Q: A histidine on one of the target's helices lies against the starting design, a 65-residue minibinder. The target is a transglycosylase SLT domain-containing protein from Pseudomonadota, possibly just one domain of it.

Target sequence: MVYYGLAKPSHTWDYARMVCDCLGHGDNRTAMAMLIETAAQETHCGQYRDPTPGGAGRGLCQIDQIAFEDIQRRTREANVGKVFERFNVNIQEVEHSALDNSPLLSMIFCRLFYMLIPEPFPIHVEGRAAYWKRYYNTSCGAGTEAEYIENAKRYTL

Starting binder: QKVNPTKGAKRQKEYKEKLLKLLEEKGIELPDSLTAEQWDQIAQAMVQAGLLEAGVELFNKFRNQ

A model of the two together, with the target as the first chain:
């Protein structure tokens, strides 16, 4: 079973590419890897859905309400415009729940979240695991860097 | 042109699920060559037309390439 509006798990690559073509690929083109690995860690690239009602995260990348609102508040006007131009999406009009229905929206918001962080993506997966743990996995998150690395190997085909 | 991305996302998901169910009932797998962008174009066509058939037509076009 594949969730969050995905047709198949490998489409996470296509969505990451589309979003990074729009918003930037980061140093050494690490942004695609970071987005795909985040989806792998959070939802096994759409193959896992937390059944708990009222869970904090939404969508393919499990973006919580606080991060979602911070993205809407802090995203620069130029990037809001790029997303609108490329995808016909005004991120200021998106509701948090829409992320559960659209892997494109999930990847857009995931990319925009990482753009709020002034540090570049690390070149190696081990560095990206630490980066994810530090900035993305909230204080209540149970995920580990080792899990991130294992999920990256297993689900990012 | 005004788009409500929250409402549109829900409608796209609904039509995607209907199309996937139809394909499963007919024993049709998604082709390996189908991209996420093509899939989203199929979904958008169904939402814009309000018809599952619009998606079926575009799906057949893409898989016959």
């Amino acid at each position: 079973m594949v969730y969050y509006g995905l047709a198949k798990p490998s489409h996470t690559w296509d969505y990451a590419r589309m979003v990074c073509d729009c918003l930037g690929h980061g140093d050494n083109r690490t942004a695609m890897a970071m987005l795909i690995e985040t989806a792998a860690q959070e939802t096994h690239c759409g193959q896992y859905r937390d059944p708990t009602p009222g869970g904090a995260g939404r969508g393919l990348c499990q973006i919580d309400q606080i991060a979602f609102e911070d993205i809407q508040r802090r995203t620069r006007e130029a990037n809001v415009g790029k997303v609108f131009e490329r995808f016909n999406v005004n991120i200021q009009e998106v509701e948090h729940s829409a992320l559960d229905n659209s892997p494109l929206l999930s990847m857009i918001f995931c990319r925009l979240f990482y753009m709020l962080i002034p540090e570049p993506f690390p070149i190696h997966v081990e560095g990206r695991a630490a980066y994810w743990k530090r900035y993305y996995n909230t204080s209540c998150g149970a995920g580990t860097e080792a899990e991130y690395i294992e999920n990256a190997k297993r689900y990012t085909l | 042109q005004k788009v409500n991305p929250t409402k549109g996302a829900k409608r796209q998901k609904e039509y995607k699920e209907k199309l996937l169910k139809l394909l499963e009932e007919k024993g049709i797998e998604l082709p390996d060559s189908l991209t996420a962008e093509q899939w989203d174009q199929i979904a958008q066509a169904m939402v814009q037309a309000g018809l599952l058939e619009a998606g079926v037509e575009l799906f057949n076009k893409f898989r016959n390439q």

What kind of evidence is there on changing this binder?

A: All structures and shifts in binding here come from computation, not measurement. Each round makes substitutions in the parent sequence, the best binder so far, and is judged against it.

Q: The first round pairs P5->Y with D40->L. P5, in the binder's first helix, rests on target V94, while D40, in its second, lies against target Y15 and hydrogen-bonds to it. What happens?

A: Predicted binding is weaker, with no reliable placement of the binder. Leucine cannot form that hydrogen bond, though either substitution could be responsible.

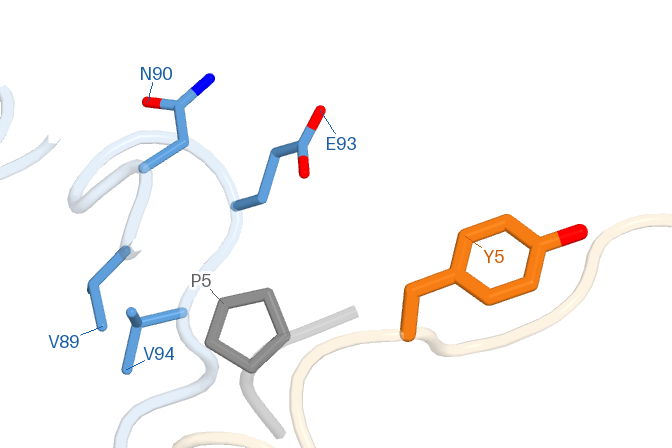
P5->Y overlaid on the parent pose near V89, N90, E93 and V94, with the old side chain gray, the new one orange and target residues blue. Dashes in these pictures mark polar contacts in a single prediction; the description keeps to bonds found in a majority of the models.

Q: What about T6->K with D32->Q? T6 touches target E95 and A98 and hydrogen-bonds to the E95 backbone; D32, in a loop, grazes target K8.

A: The pair is computed to be unfavorable, and the pose is uncertain. A long lysine may be unable to replace threonine's short-range hydrogen bond.

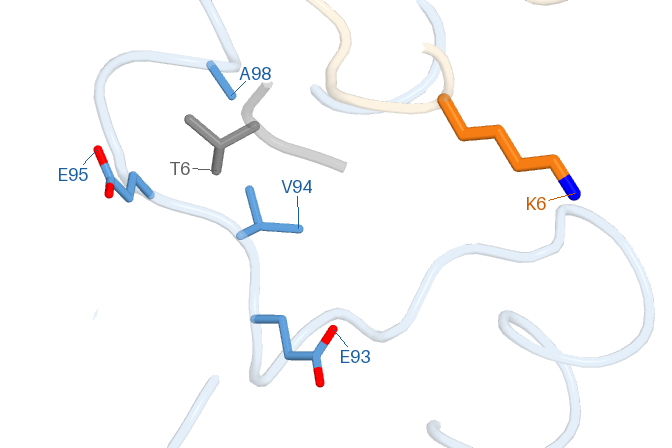
T6->K overlaid on the parent pose beside target E95 and A98.

Q: Next come L30->S, A36->V and D40->E. Loop residue L30 contacts target A7, A36 nestles against target H11, D14 and Y15, and D40 bonds to Y15.

A: Predicted binding is weaker, and no dependable pose emerges. Valine might crowd alanine's niche, but the three effects cannot be separated.

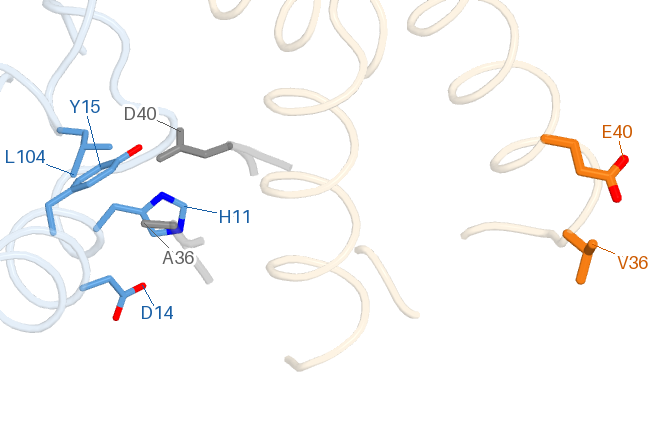
A36->V and D40->E overlaid on the parent pose near target H11, D14 and Y15.

Q: And P5->W alone, replacing the proline on target V94?

A: Predicted binding is much stronger, and this becomes the parent sequence. W5 lies on target N88 and V89, where its broad ring probably buries more surface. Binder K16 also reaches target G5, while binder K13 loses its hydrogen bond to target N101.

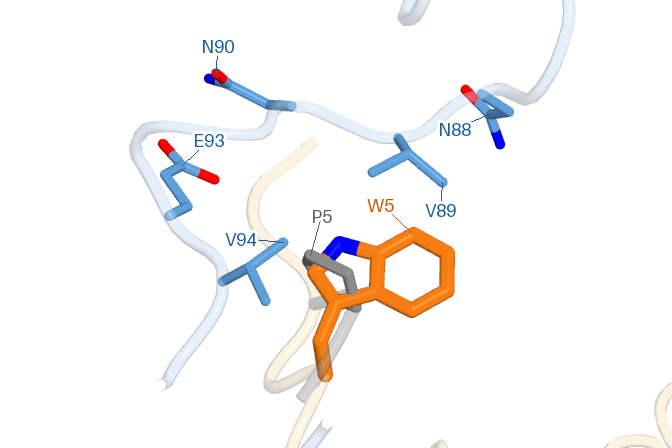
P5->W beside target N88, V89 and V94.

Q: How do K16->L, L34->Y and E37->L fare? K16 hydrogen-bonds to the target G5 backbone, and L34's backbone to target H11. E37 touches target M18 and forms a salt bridge with target R86.

A: They are computed to be strongly unfavorable, leaving the pose unresolved. Two charged side chains with polar partners disappear, but no single cause stands out.

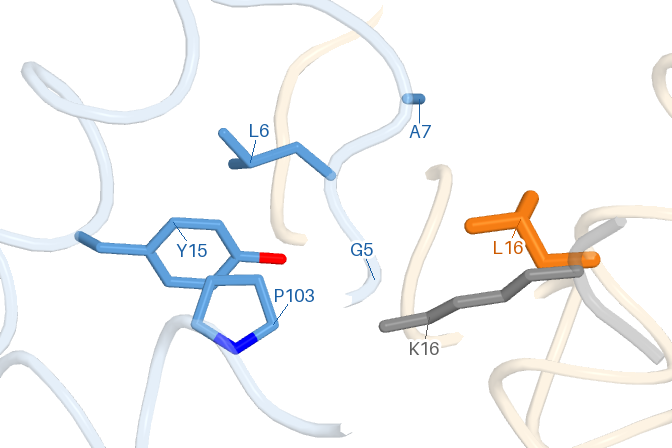
K16->L near target G5, A7 and Y15.

Q: What does D40->E do by itself, at the hydrogen bond to target Y15?

A: Predicted binding is much weaker, with no trustworthy pose. The charge is unchanged, so the extra length seems to fit poorly in this parent sequence.

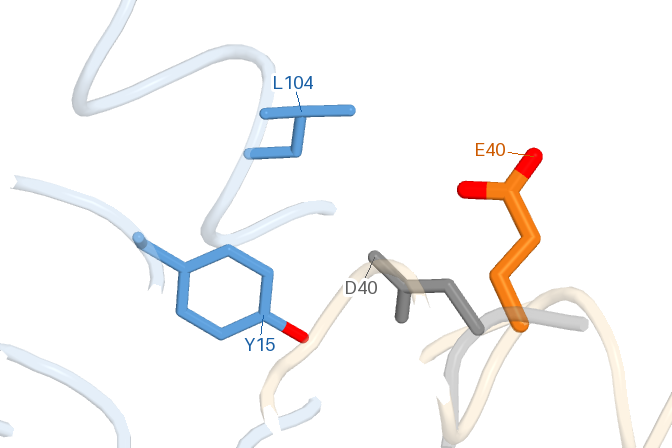
D40->E overlaid on the parent pose near target Y15 and L104.

Q: Another round combines A36->H, W39->Q and D40->F. A36 sits against target H11, D14 and Y15, and D40 bonds to Y15. W39, in the same helix, covers target A7 and hydrogen-bonds to the target G5 backbone.

A: This is computed to be very unfavorable, and the binder finds no clear position. Crowding at 36, a lost ring at 39 and a lost acid at 40 are all plausible causes.

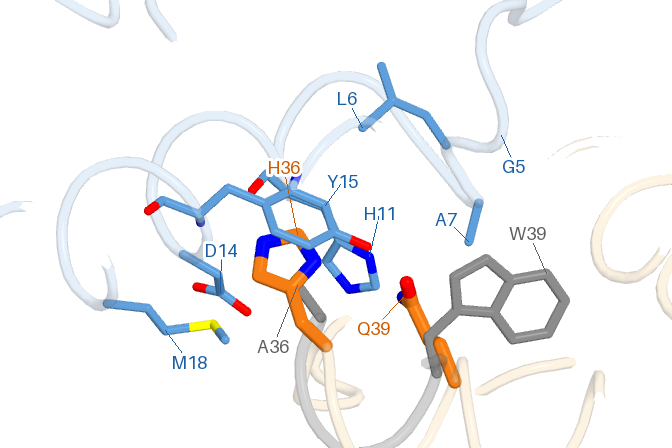
A36->H and W39->Q overlaid on the parent pose near target G5, A7, H11, D14 and Y15.

Q: What of D32->I, T35->N and E37->D? D32 brushes target K8, T35 brushes target H11 and D14, and E37 meets target M18 and R86.

A: Predicted binding is far weaker, without a settled pose. Aspartate has less reach toward M18 and R86, though the loop substitutions may matter as much.

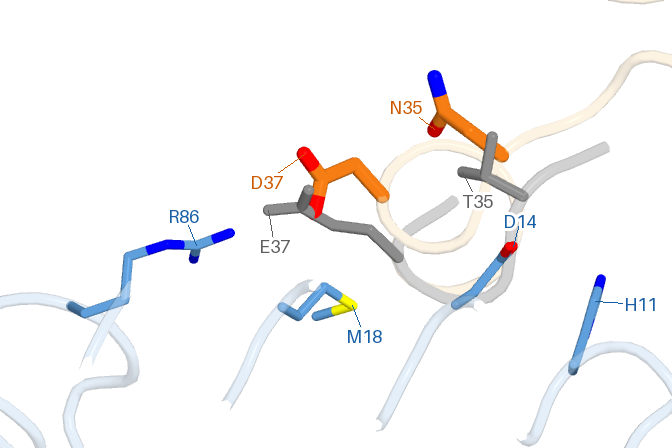
E37->D and T35->N overlaid on the parent pose near target H11, D14, M18 and R86.

Q: And N4->H with K16->L? N4 has no lasting target contact, and K16 bonds to target G5.

A: The combination is computed to be highly unfavorable, and the pose is again uncertain. Both variants with L16 fare badly, suggesting that lysine's hydrogen bond matters, although neither isolates it.

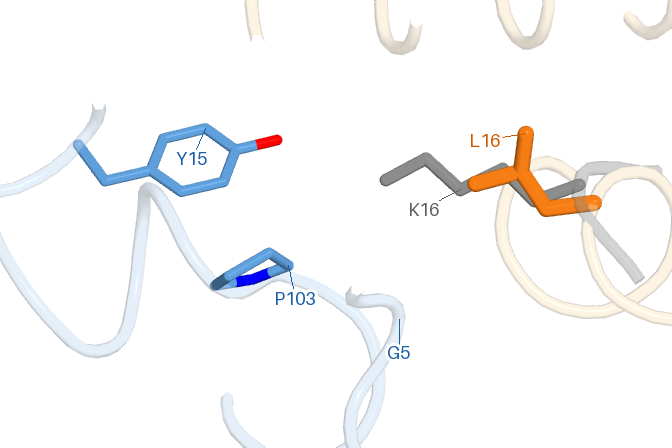
K16->L near target G5, Y15 and P103.

Q: Now W39->F with L51->N. W39 contacts target G5 and A7, while loop residue L51 has no regular partner on the target.

A: Predicted binding is stronger, and both substitutions enter the parent sequence. F39 stays on A7 without the hydrogen bond, and N51 makes no stable contact. Binder K13 and L20 now touch target G5 and A7, respectively, so repacking may help, but neither substitution can be credited alone.

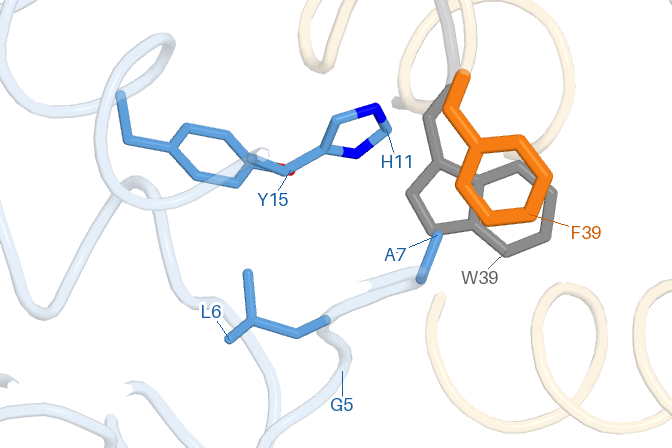
W39->F near target G5, A7 and H11.

Q: What follows from L20->M, L30->Q and D40->E? Both leucines rest on target A7, and D40 bonds to target Y15.

A: Much weaker binding is predicted, and the pose moves. E40 keeps the Y15 bond, but M20 only skims A7 and Q30 lets go. Binder W5 loses target V89, and binder T6 loses target E95. Thinner hydrophobic cover on A7 may contribute.

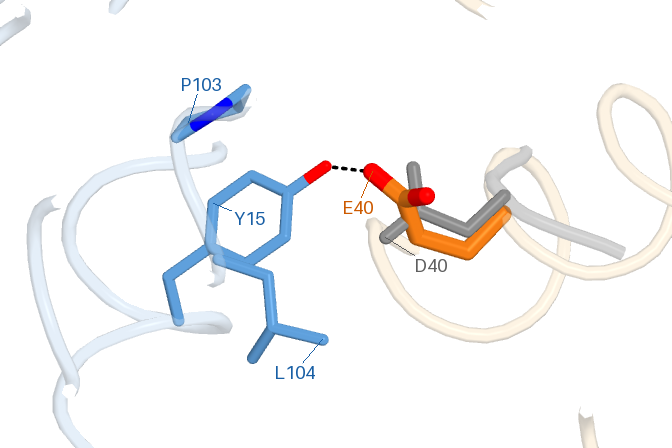
D40->E near target Y15, P103 and L104.

Q: And F39->L, replacing the ring on target A7?

A: Predicted binding is essentially unchanged, so the parent sequence stays. L39 contacts target H11 instead. Binder L30 moves from A7 to target K8, and binder P31 loses its backbone bond to K8. This position apparently accepts several hydrophobic shapes.

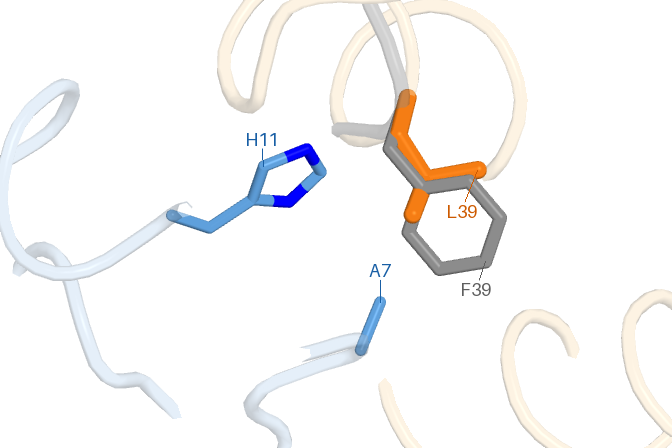
F39->L beside target A7 and H11.

Q: How about T6->S with D32->Y? T6 holds target E95 and A98, and D32 lightly touches target K8.

A: These are computed to be strongly unfavorable. Y32 gains a backbone hydrogen bond to K8, but S6 only grazes target E93, V94 and E95, and binder K13 leaves target G5. Threonine's methyl group may provide packing that positions its hydroxyl.

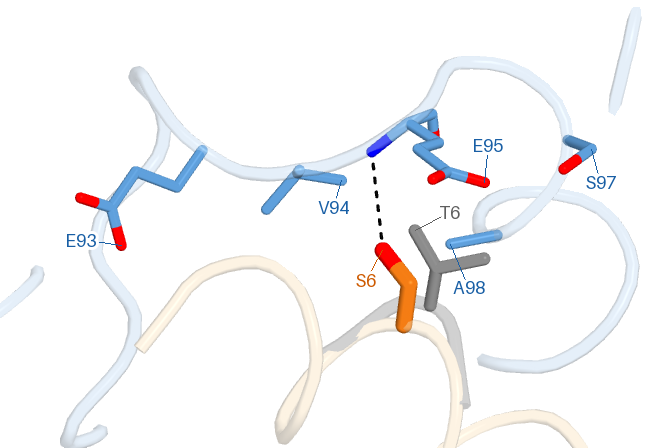
T6->S near target E93, V94, E95 and A98.

Q: Consider G8->I, F39->W and D40->E. Binder G8, in the first helix, has no consistent target contact, F39 lies on target A7, and D40 bonds to target Y15.

A: The trio is computed to be favorable and becomes the parent sequence. W39 regains the target G5 bond and covers A7 and target H11, while E40 keeps Y15. The backbones of binder D32 and A36 gain bonds to target K8 and H11, though binder K13 and L20 lose G5 and A7.

W39 and E40 fared badly together earlier, before I8 and N51 were present. Neither of those holds the target, so contacts do not explain the reversal. Replacing flexible glycine might steady the helix.

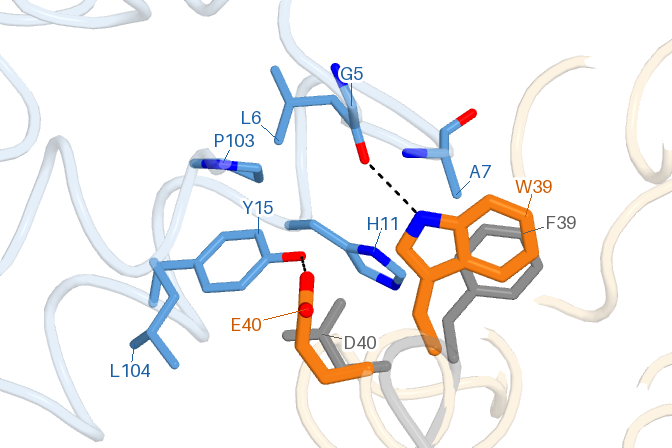
F39->W and D40->E near target G5, A7, H11 and Y15.

Q: What does E37->L do alone, given E37's contact with target M18 and salt bridge to target R86?

A: It is computed to be about neutral and is not kept. L37 still touches M18, so hydrophobic packing may make up for the lost salt bridge.

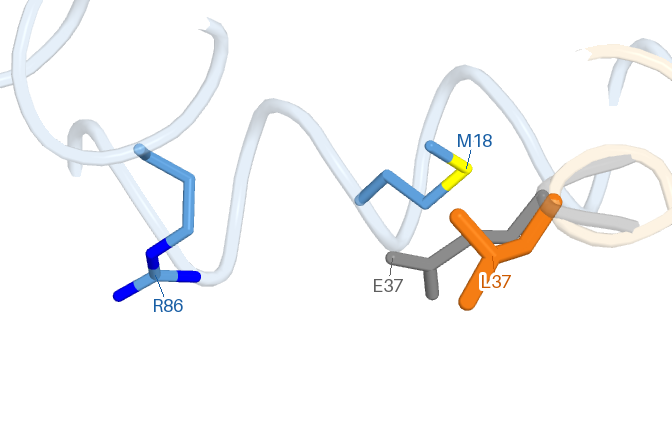
E37->L beside target M18 and R86.

Q: And T35->S with E40->W? T35 skims target H11 and D14, and E40 bonds to target Y15.

A: Predicted binding is far weaker, with no convincing pose. Tryptophan may be too bulky beside Y15, though serine's part is unknown.

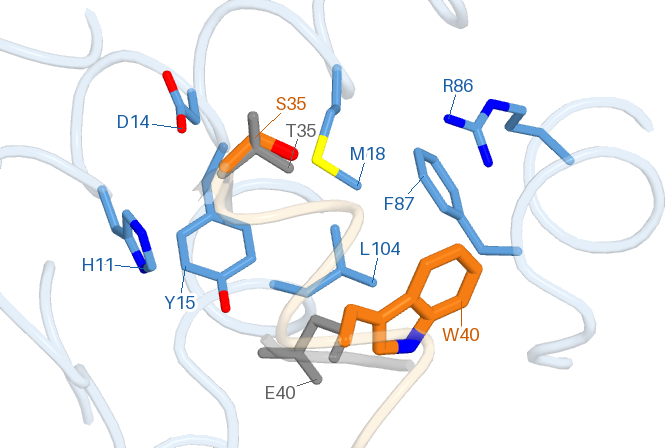
E40->W and T35->S near target H11, D14 and Y15.

Q: What about A9->T with L34->N? A9 lightly touches target A98, N101, S102 and L105, and L34's backbone bonds to target H11.

A: They are computed to be very unfavorable, and the placement is unreliable. Asparagine can make the same backbone bond, so crowding at 9 or an altered loop shape might be responsible.

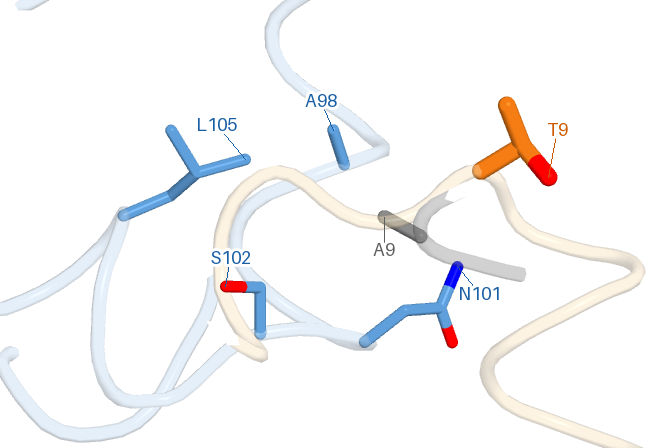
A9->T overlaid on the parent pose near target A98, N101, S102 and L105.

Q: Which design comes out best overall?

A: The one carrying P5->W, G8->I, D40->E and L51->N. Its predicted binding is much stronger than the starting binder's, with a confidently modelled interface.

Final binder: QKVNWTKIAKRQKEYKEKLLKLLEEKGIELPDSLTAEQWEQIAQAMVQAGNLEAGVELFNKFRNQ

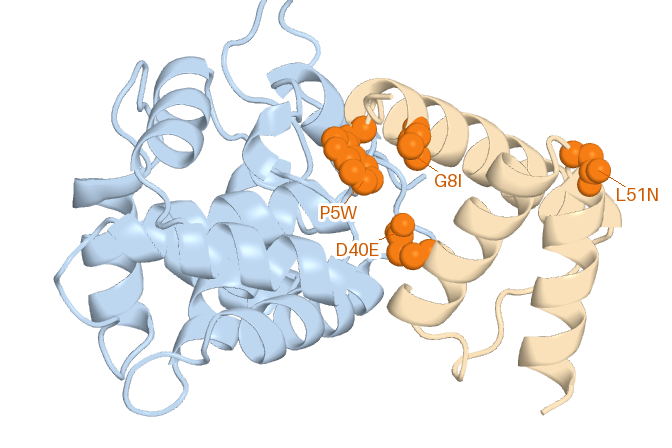
The final complex, with the target pale blue, the binder pale orange and side chains that differ from the start as orange spheres.

Q: So what does this target want from a binder?

A: The predictions most clearly favor tryptophan at binder position 5, spread over target F84, N88, V89, N90 and E93. They also favor keeping threonine at 6 for target E95 and A98, lysine at 16 for the target G5 backbone, leucine at 30 for target A7, and a small alanine at 36 against target H11, D14 and Y15, though these were only changed alongside others.

Binder position 39 suits a hydrophobic side chain near A7 and H11. Position 40 favors an acid bonding to Y15, with glutamate working in only one of the backgrounds tried. At 37, glutamate and leucine serve about equally against target M18.

The predictions argue against bulk at 36, hydrophobic residues at 40, and polar replacements for the leucines at 30 and 34, in the loop whose backbone bonds to target K8 and H11.